# Nanobody mutations against an ACT domain-containing protein

Target, an ACT domain-containing protein from Verrucomicrobiota: MEKAAIETSVPDPVKQFSIFMENKVGRLSDICRLFDEHQIHILALTTLDTTDCAITRVVVDDPQQARELLWEHSIAFSESEILAVEISGEHDVHRVLASLLQTEINVHYIYAFVSRPHGKSALAMNIEDMELAVHILNTHSHRVLSQRDISR

Starting nanobody, numbered sequentially rather than by an antibody scheme: EVQLVESGGGLVKPGGSLRLSCAASGFTVSDYVMAWFRQAPGKEREFVSAILKGGPTPYARSVKGRFTISRDNAKNSLYLQMNSLRAEDTAVYYCAASKRPGGLDKPEPYDYWGQGTLVTVSS

Folding the sequences together gives this model.
């Protein structure tokens, strides 16, 4: 079956920035300080080491301002859309993953929000088929968060 | 005068390999973010790979594991090694350069572009 046969759009998906920096002491702290100085709150963050650099993935509450700030400071980045799923309790992580596994949707990586939008925990997920994943999660009564849900 | 000149395109069978080259003049490649983009007929120009000043080499998901970007500072050149080629890799491939990296996966931040080299993958 062709994936395009499902005509469900993903409204206002959460933006993730992948920030590329040399593996040098203080680089991550510099990015965090830069965002803090401009009142951009980091809602979720994870870091991957590569051979000669660190890749820092962040979700922020003001992606428009974050984009402009990274551009102004000549910081290398890319943007992507990620799936943000609200977690209502410890058992929900298993339920979310089980729901996605039933459909053979590839999940490339997952990390937790450090903030609690609406007072609840959340997961950030990079996945192969966003539209199908959102449909499946909604069908199983999981709340998928939009950028508007987490922005100020 | 800044110039980027691509070469190495051609006709290749599925599963084959090609190596694209981009000779730069008028600037030093190590001072820039260098990237490859491609444009298939009737489609938008899409990101393939970039190499940052510090060495990171992000790839589009569709080419990761098959393509390798590299830079030779002595020859002031950028390369793209393309292995395990597929029909969907058929496109005009462009070399691009930016002093301001910004959004690597979008064409707008790139100041300089080559003329493109055609890669055709055909059985």
């Amino acid at each position: 079956m062709e994936k395009a046969a499902i005509e469900t759009s993903v409204p206002d998906p959460v933006k993730q920035f992948s920030i590329f920096m040399e593996n040098k002491v203080g680089r991550l702290s510099d990015i965090c300080r830069l965002f803090d100085e401009h009142q951009i709150h980091i809602l979720a963050l994870t870091t991957l080491d590569t051979t000669d650099c660190a890749i820092t993935r962040v979700v922020v509450d003001d992606p428009q301002q974050a984009r402009e700030l990274l551009w102004e400071h000549s910081i290398a980045f890319s943007e992507s859309e990620i799936l943000a799923v609200e977690i209502s309790g410890e058992h929900d992580v298993h339920r979310v993953l089980a729901s996605l596994l039933q459909t053979e949707i590839n999940v490339h990586y997952i990390y937790a929000f450090v903030s609690r939008p609406h007072g609840k925990s959340a997961l950030a997920m990079n996945i192969e088929d966003m539209e199908l994943a959102v449909h499946i999660l909604n069908t199983h009564s999981h709340r998928v968060l939009s950028q508007r849900d987490i922005s100020r | 005068e800044v110039q980027l000149v691509e070469s190495g395109g051609g006709l290749v069978k599925p599963g084959g390999s090609l190596r694209l080259s981009c000779a730069a003049s008028g600037f030093t490649v190590s001072d820039y973010v260098m990237a490859w983009f491609r444009q298939a007929p009737g489609k938008e120009r899409e990101f393939v790979s970039a190499i940052l000043k510090g060495g990171p080499t992000p790839y589009a998901r569709s080419v990761k594991g098959r393509f390798t970007i590299s830079r030779d500072n002595a020859k002031n050149s950028l390369y793209l090694q393309m292995n395990s080629l597929r029909a969907e890799d058929t496109a005009v491939y462009y070399c691009a350069a930016s002093k301001r990296p910004g959004g690597l996966d979008k064409p707008e931040p790139y100041d300089y572009w080559g003329q493109g080299t055609l890669v055709t993958v055909s059985s």

All structures and binding outcomes here come from computation, and none from experiment.

## The CDR3 and CDR2 loops

What do G102→Y and G103→Y do together in the nanobody's CDR3?

Prediction: The pair is computed to be highly unfavorable, so the start remains the working design. G102 originally forms a backbone-to-backbone hydrogen bond with target F77, which G103 only grazes. With two tyrosines, the nanobody cannot be placed reliably on the target. The rings may obstruct this close approach, though neither can be blamed alone.

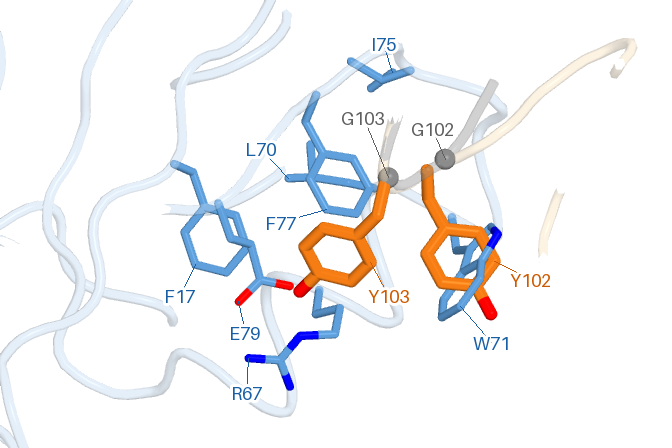
G102→Y and G103→Y overlaid on the earlier pose near target W71, F77 and E79, with old side chains gray, new ones orange and target residues blue. Each close-up shows one of several predicted models, with close polar atoms joined by dashes; the text counts only contacts that most of the models share.

What happens with P56→M in CDR2 and G103→D in CDR3?

Prediction: These mutations are predicted to strengthen binding greatly, and both enter the working design. P56 rested against target C53 alone, whereas the longer, flexible methionine also reaches F20, E22 and I55. The backbones of nanobody G54, G55 and M56 gain hydrogen bonds to target E22. D103 settles against target F77, despite the nearby negative charge of E79. Either mutation, or both, could account for the gain.

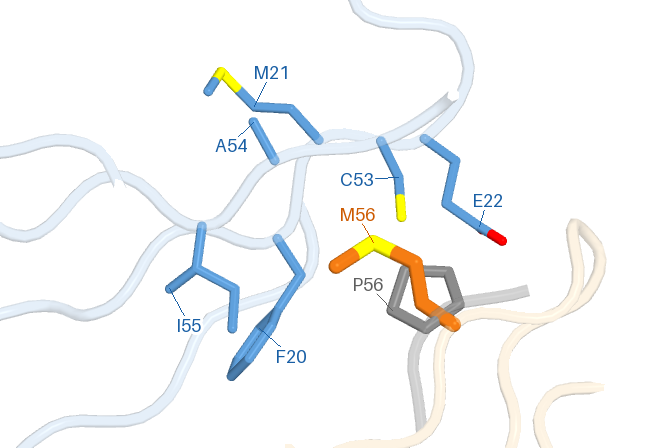
P56→M beside target F20, E22, C53 and I55.

How does a mutant with G102→M and P109→Y in CDR3 fare?

Prediction: Predicted binding is sharply reduced, and the pair is dropped. In the working design, G102 bonds to the backbone of target F77 and P109 brushes target W71. The mutant has no dependable docked structure to show which mutation is responsible.

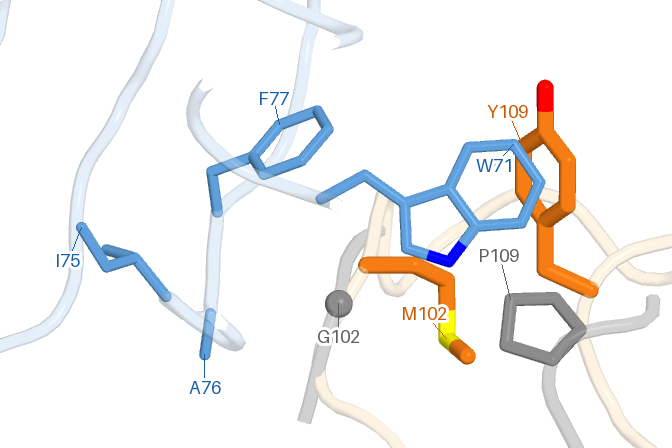
G102→M and P109→Y with target W71, A76 and F77.

What about M56→W in CDR2 combined with D105→T in CDR3?

Prediction: This combination is computed to be very unfavorable and is not kept. Tryptophan retains methionine's contacts with target F20, C53 and I55 but loses E22, as do nanobody L52, G54 and G55. T105 only skims target S78, against which aspartate packed. The rigid indole may displace CDR2, but its effect cannot be separated from threonine's.

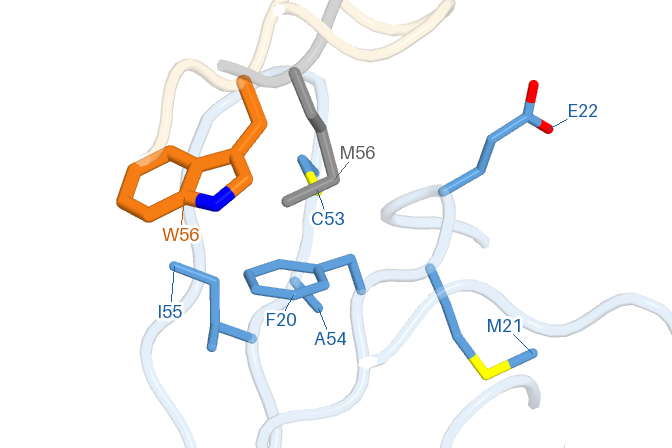
M56→W among target F20, E22, C53 and I55.

## CDR2 near target E22

What does G55→K do?

Prediction: It is predicted to weaken binding substantially, so glycine stays. Lysine forms a salt bridge with target D52, but the backbone hydrogen bonds from nanobody positions 54–56 to target E22 disappear, along with L52's packing there. Glycine may permit a loop shape worth more than the new charge pair.

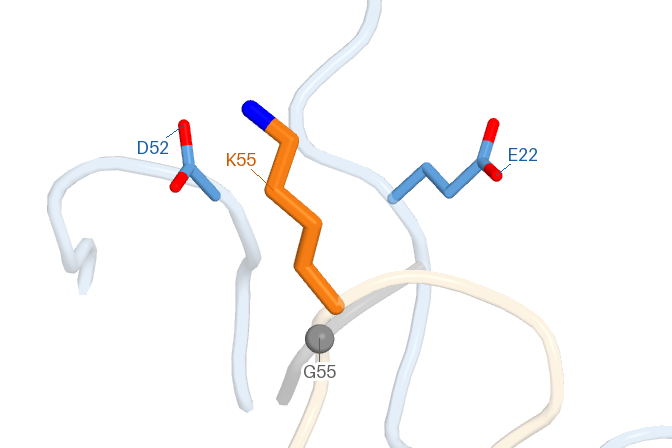
G55→K with target E22 and D52.

How does the nearby mutation K53→N compare?

Prediction: Predicted binding is reduced, and lysine is retained. K53 makes only glancing contact with target E22, and asparagine makes no consistent target contact. Nanobody L52, G54 and G55 also lose their hold on E22, suggesting that lysine's positive charge helps position the loop near this acidic residue.

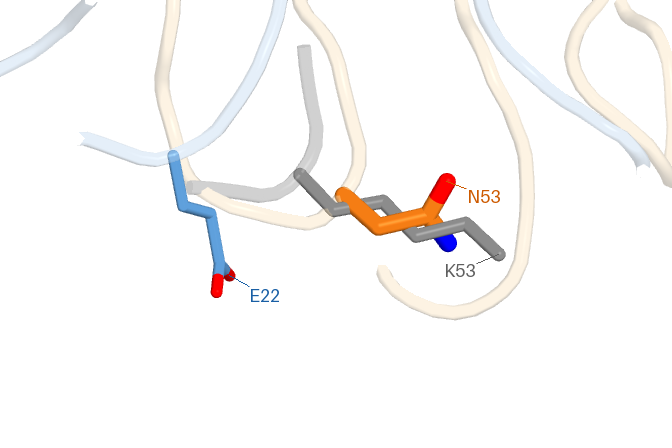
K53→N near target E22.

## Around target W71, F77 and F20

What follows from R100→L in CDR3?

Prediction: The mutation is computed to be strongly unfavorable and is set aside. Arginine lies against target W71, while the leucine mutant finds no reliable binding position. A short aliphatic side chain may be a poor substitute for arginine's reach and flat, charged tip beside an aromatic ring.

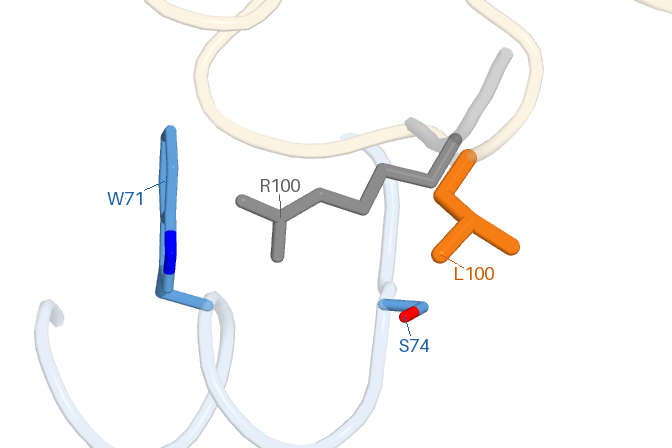
R100→L beside target W71 and S74.

What does G102→Y do by itself?

Prediction: Alone, it is predicted to weaken binding severely, and G102 stays. Glycine's backbone pairing with target F77 gives way to an uncertain placement of the whole nanobody. This mutation could therefore have been enough to spoil the earlier double-tyrosine mutant.

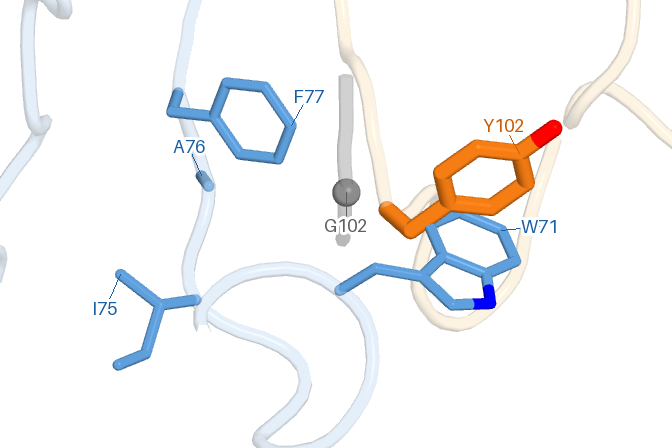
G102→Y overlaid on the earlier pose, with target W71, I75, A76 and F77.

How does L52→F in CDR2 affect the design?

Prediction: Predicted binding is much reduced, so leucine remains. Leucine touches target E22, and phenylalanine adds F20 and A76. However, nanobody G55 and M56 lose their hydrogen bonds to E22, and M56 no longer packs against it. The larger ring seems to gain contacts at its neighbors' expense.

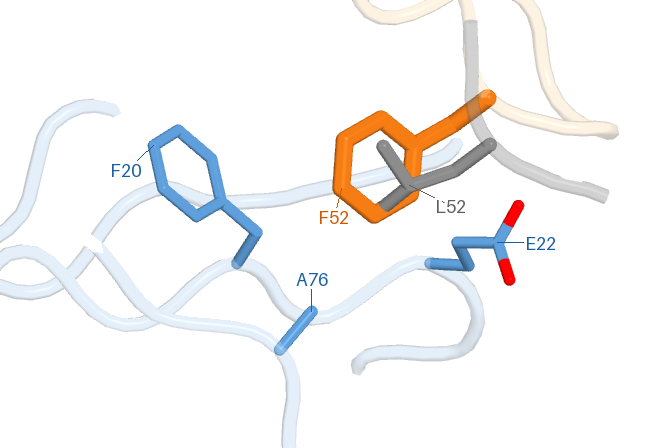
L52→F with target F20, E22 and A76.

What happens with G102→F in CDR3?

Prediction: Phenylalanine is computed to be highly unfavorable and is not adopted. Where glycine bonded to target F77, no trustworthy arrangement emerges. Every mutant with tyrosine, methionine or phenylalanine here behaves this way, suggesting that the backbone pairing leaves no room for bulk or needs glycine's conformational freedom.

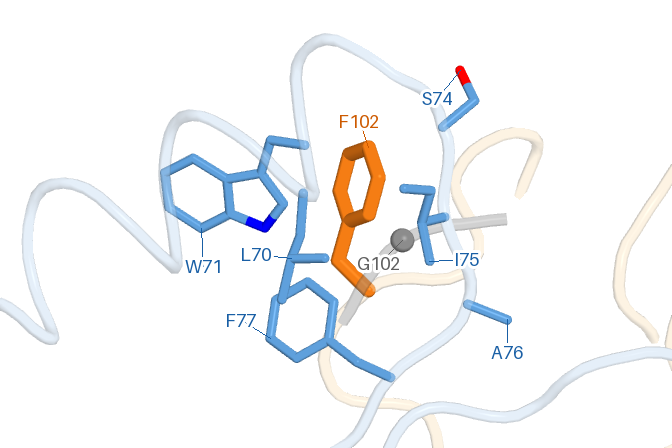
G102→F near target W71, I75, A76 and F77.

What is the effect of L104→P, further along CDR3?

Prediction: It is predicted to weaken binding greatly and is discarded. Leucine nestles against target F20 and A76 while its backbone bonds to that of F77. The proline mutant cannot be docked with confidence. Proline lacks an amide hydrogen and constrains the backbone, so it could disrupt both roles.

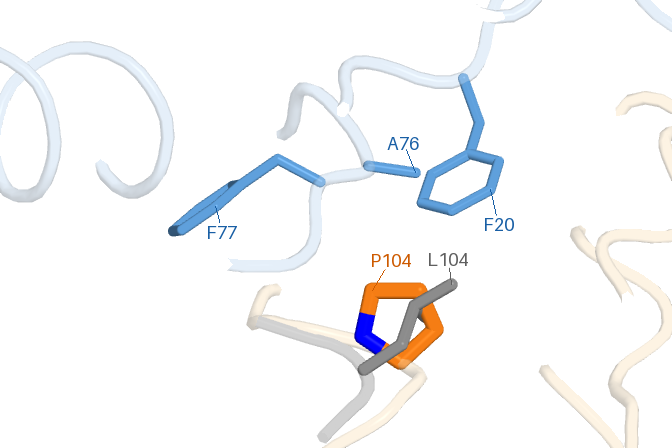
L104→P with target F20, A76 and F77.

And L104→N at the same position?

Prediction: Predicted binding is again steeply reduced, leaving L104 in place. Asparagine could in principle preserve the backbone bond to target F77, yet this mutant also lacks a settled placement. Both replacements remove leucine's branched hydrophobic side chain, so its packing against target F20 and A76 probably matters.

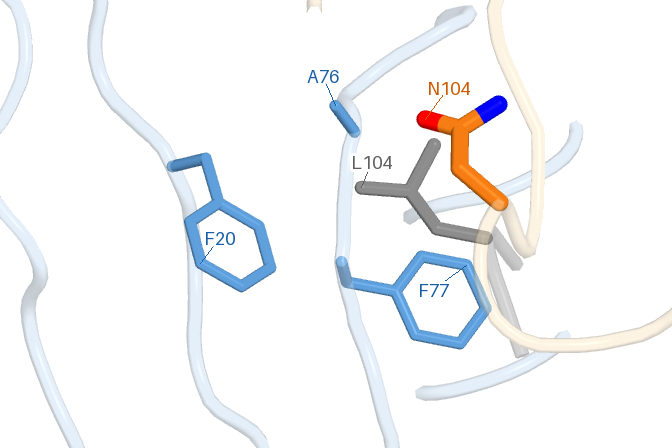
L104→N overlaid on the earlier pose beside target F20, A76 and F77.

How does R100→F in CDR3 fare?

Prediction: It is computed to be very unfavorable, and arginine stays. Phenylalanine gives up the packing against target W71 and merely grazes S74. In CDR2, G55 and M56 lose their bonds to target E22. With leucine also unfavorable, hydrophobic character alone appears insufficient here.

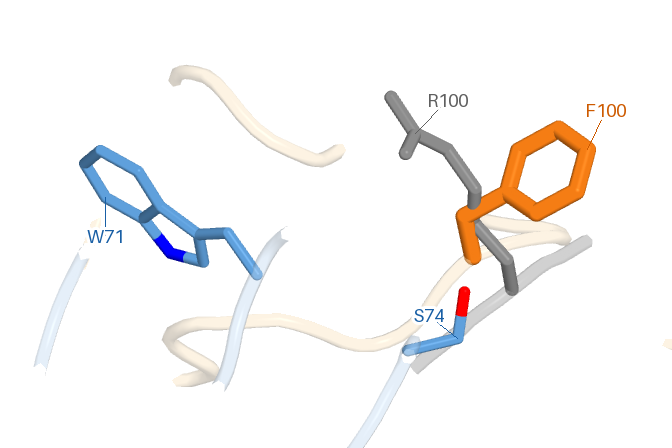
R100→F near target W71 and S74.

## The C-terminal side of CDR3

What does D105→S do?

Prediction: It is predicted to strengthen binding and joins the working design. Aspartate packed against target S78, whereas serine only lightly touches S78 and E79, so packing does not explain the gain. Removing a negative charge near target E79 may help. Threonine also removed that charge, but the accompanying M56→W could have masked any benefit.

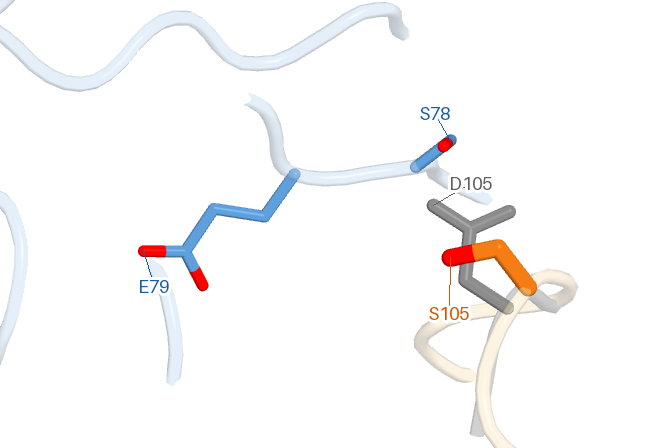
D105→S beside target S78 and E79.

What does P109→Y do on its own?

Prediction: The mutation is computed to be favorable and is carried forward. Both residues pack against target W71, although tyrosine offers a broader, aromatic surface. In CDR2, T57 gains a backbone-to-backbone hydrogen bond with target D52 and P58 meets target C53, while G55 and M56 lose their bonds to target E22. The gain may thus be partly indirect. This result also points to G102→M as the likely liability when the two were paired.

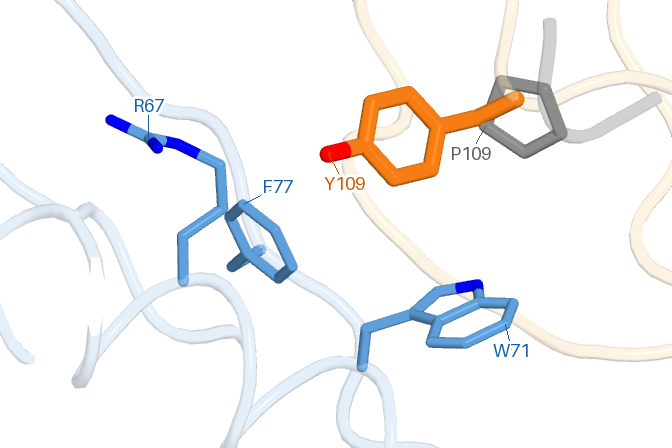
P109→Y with target R67, W71 and F77.

## The whole interface

The best design overall carries P56→M, G103→D, D105→S and P109→Y. Its predicted binding is greatly improved over the start, and its interface is modelled with confidence.

Final nanobody: EVQLVESGGGLVKPGGSLRLSCAASGFTVSDYVMAWFRQAPGKEREFVSAILKGGMTPYARSVKGRFTISRDNAKNSLYLQMNSLRAEDTAVYYCAASKRPGDLSKPEYYDYWGQGTLVTVSS

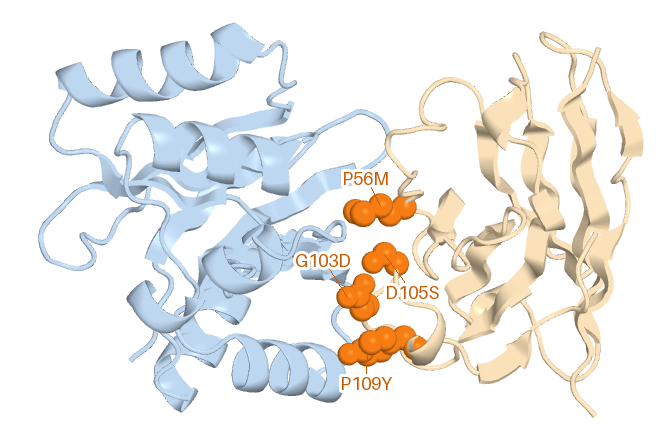
The final complex, with the target pale blue, the nanobody pale orange and side chains that differ from the start as orange spheres.

What does this target want from a binder?

The predictions favor a CDR3 whose backbone pairs with target F77, using glycine at 102 and a leucine at 104 that also covers target F20 and A76. Against target W71, they favor arginine at 100 and tyrosine at 109. Small, neutral serine suits 105, where it hydrogen-bonds to target S78 in the final model.

In CDR2, they favor flexible, hydrophobic methionine at 56 against target F20 and C53, although its gain is seen only together with aspartate at 103. Nanobody L52, K53 and G55 are each preferred to the replacement tried.

The predictions disfavor bulk at nanobody position 102, proline or asparagine at 104, and leucine or phenylalanine at 100. Losing CDR2's hydrogen bonds to target E22 often accompanies weaker predicted binding, even when new side-chain contacts form, but appears tolerable when the loop gains a backbone bond to target D52.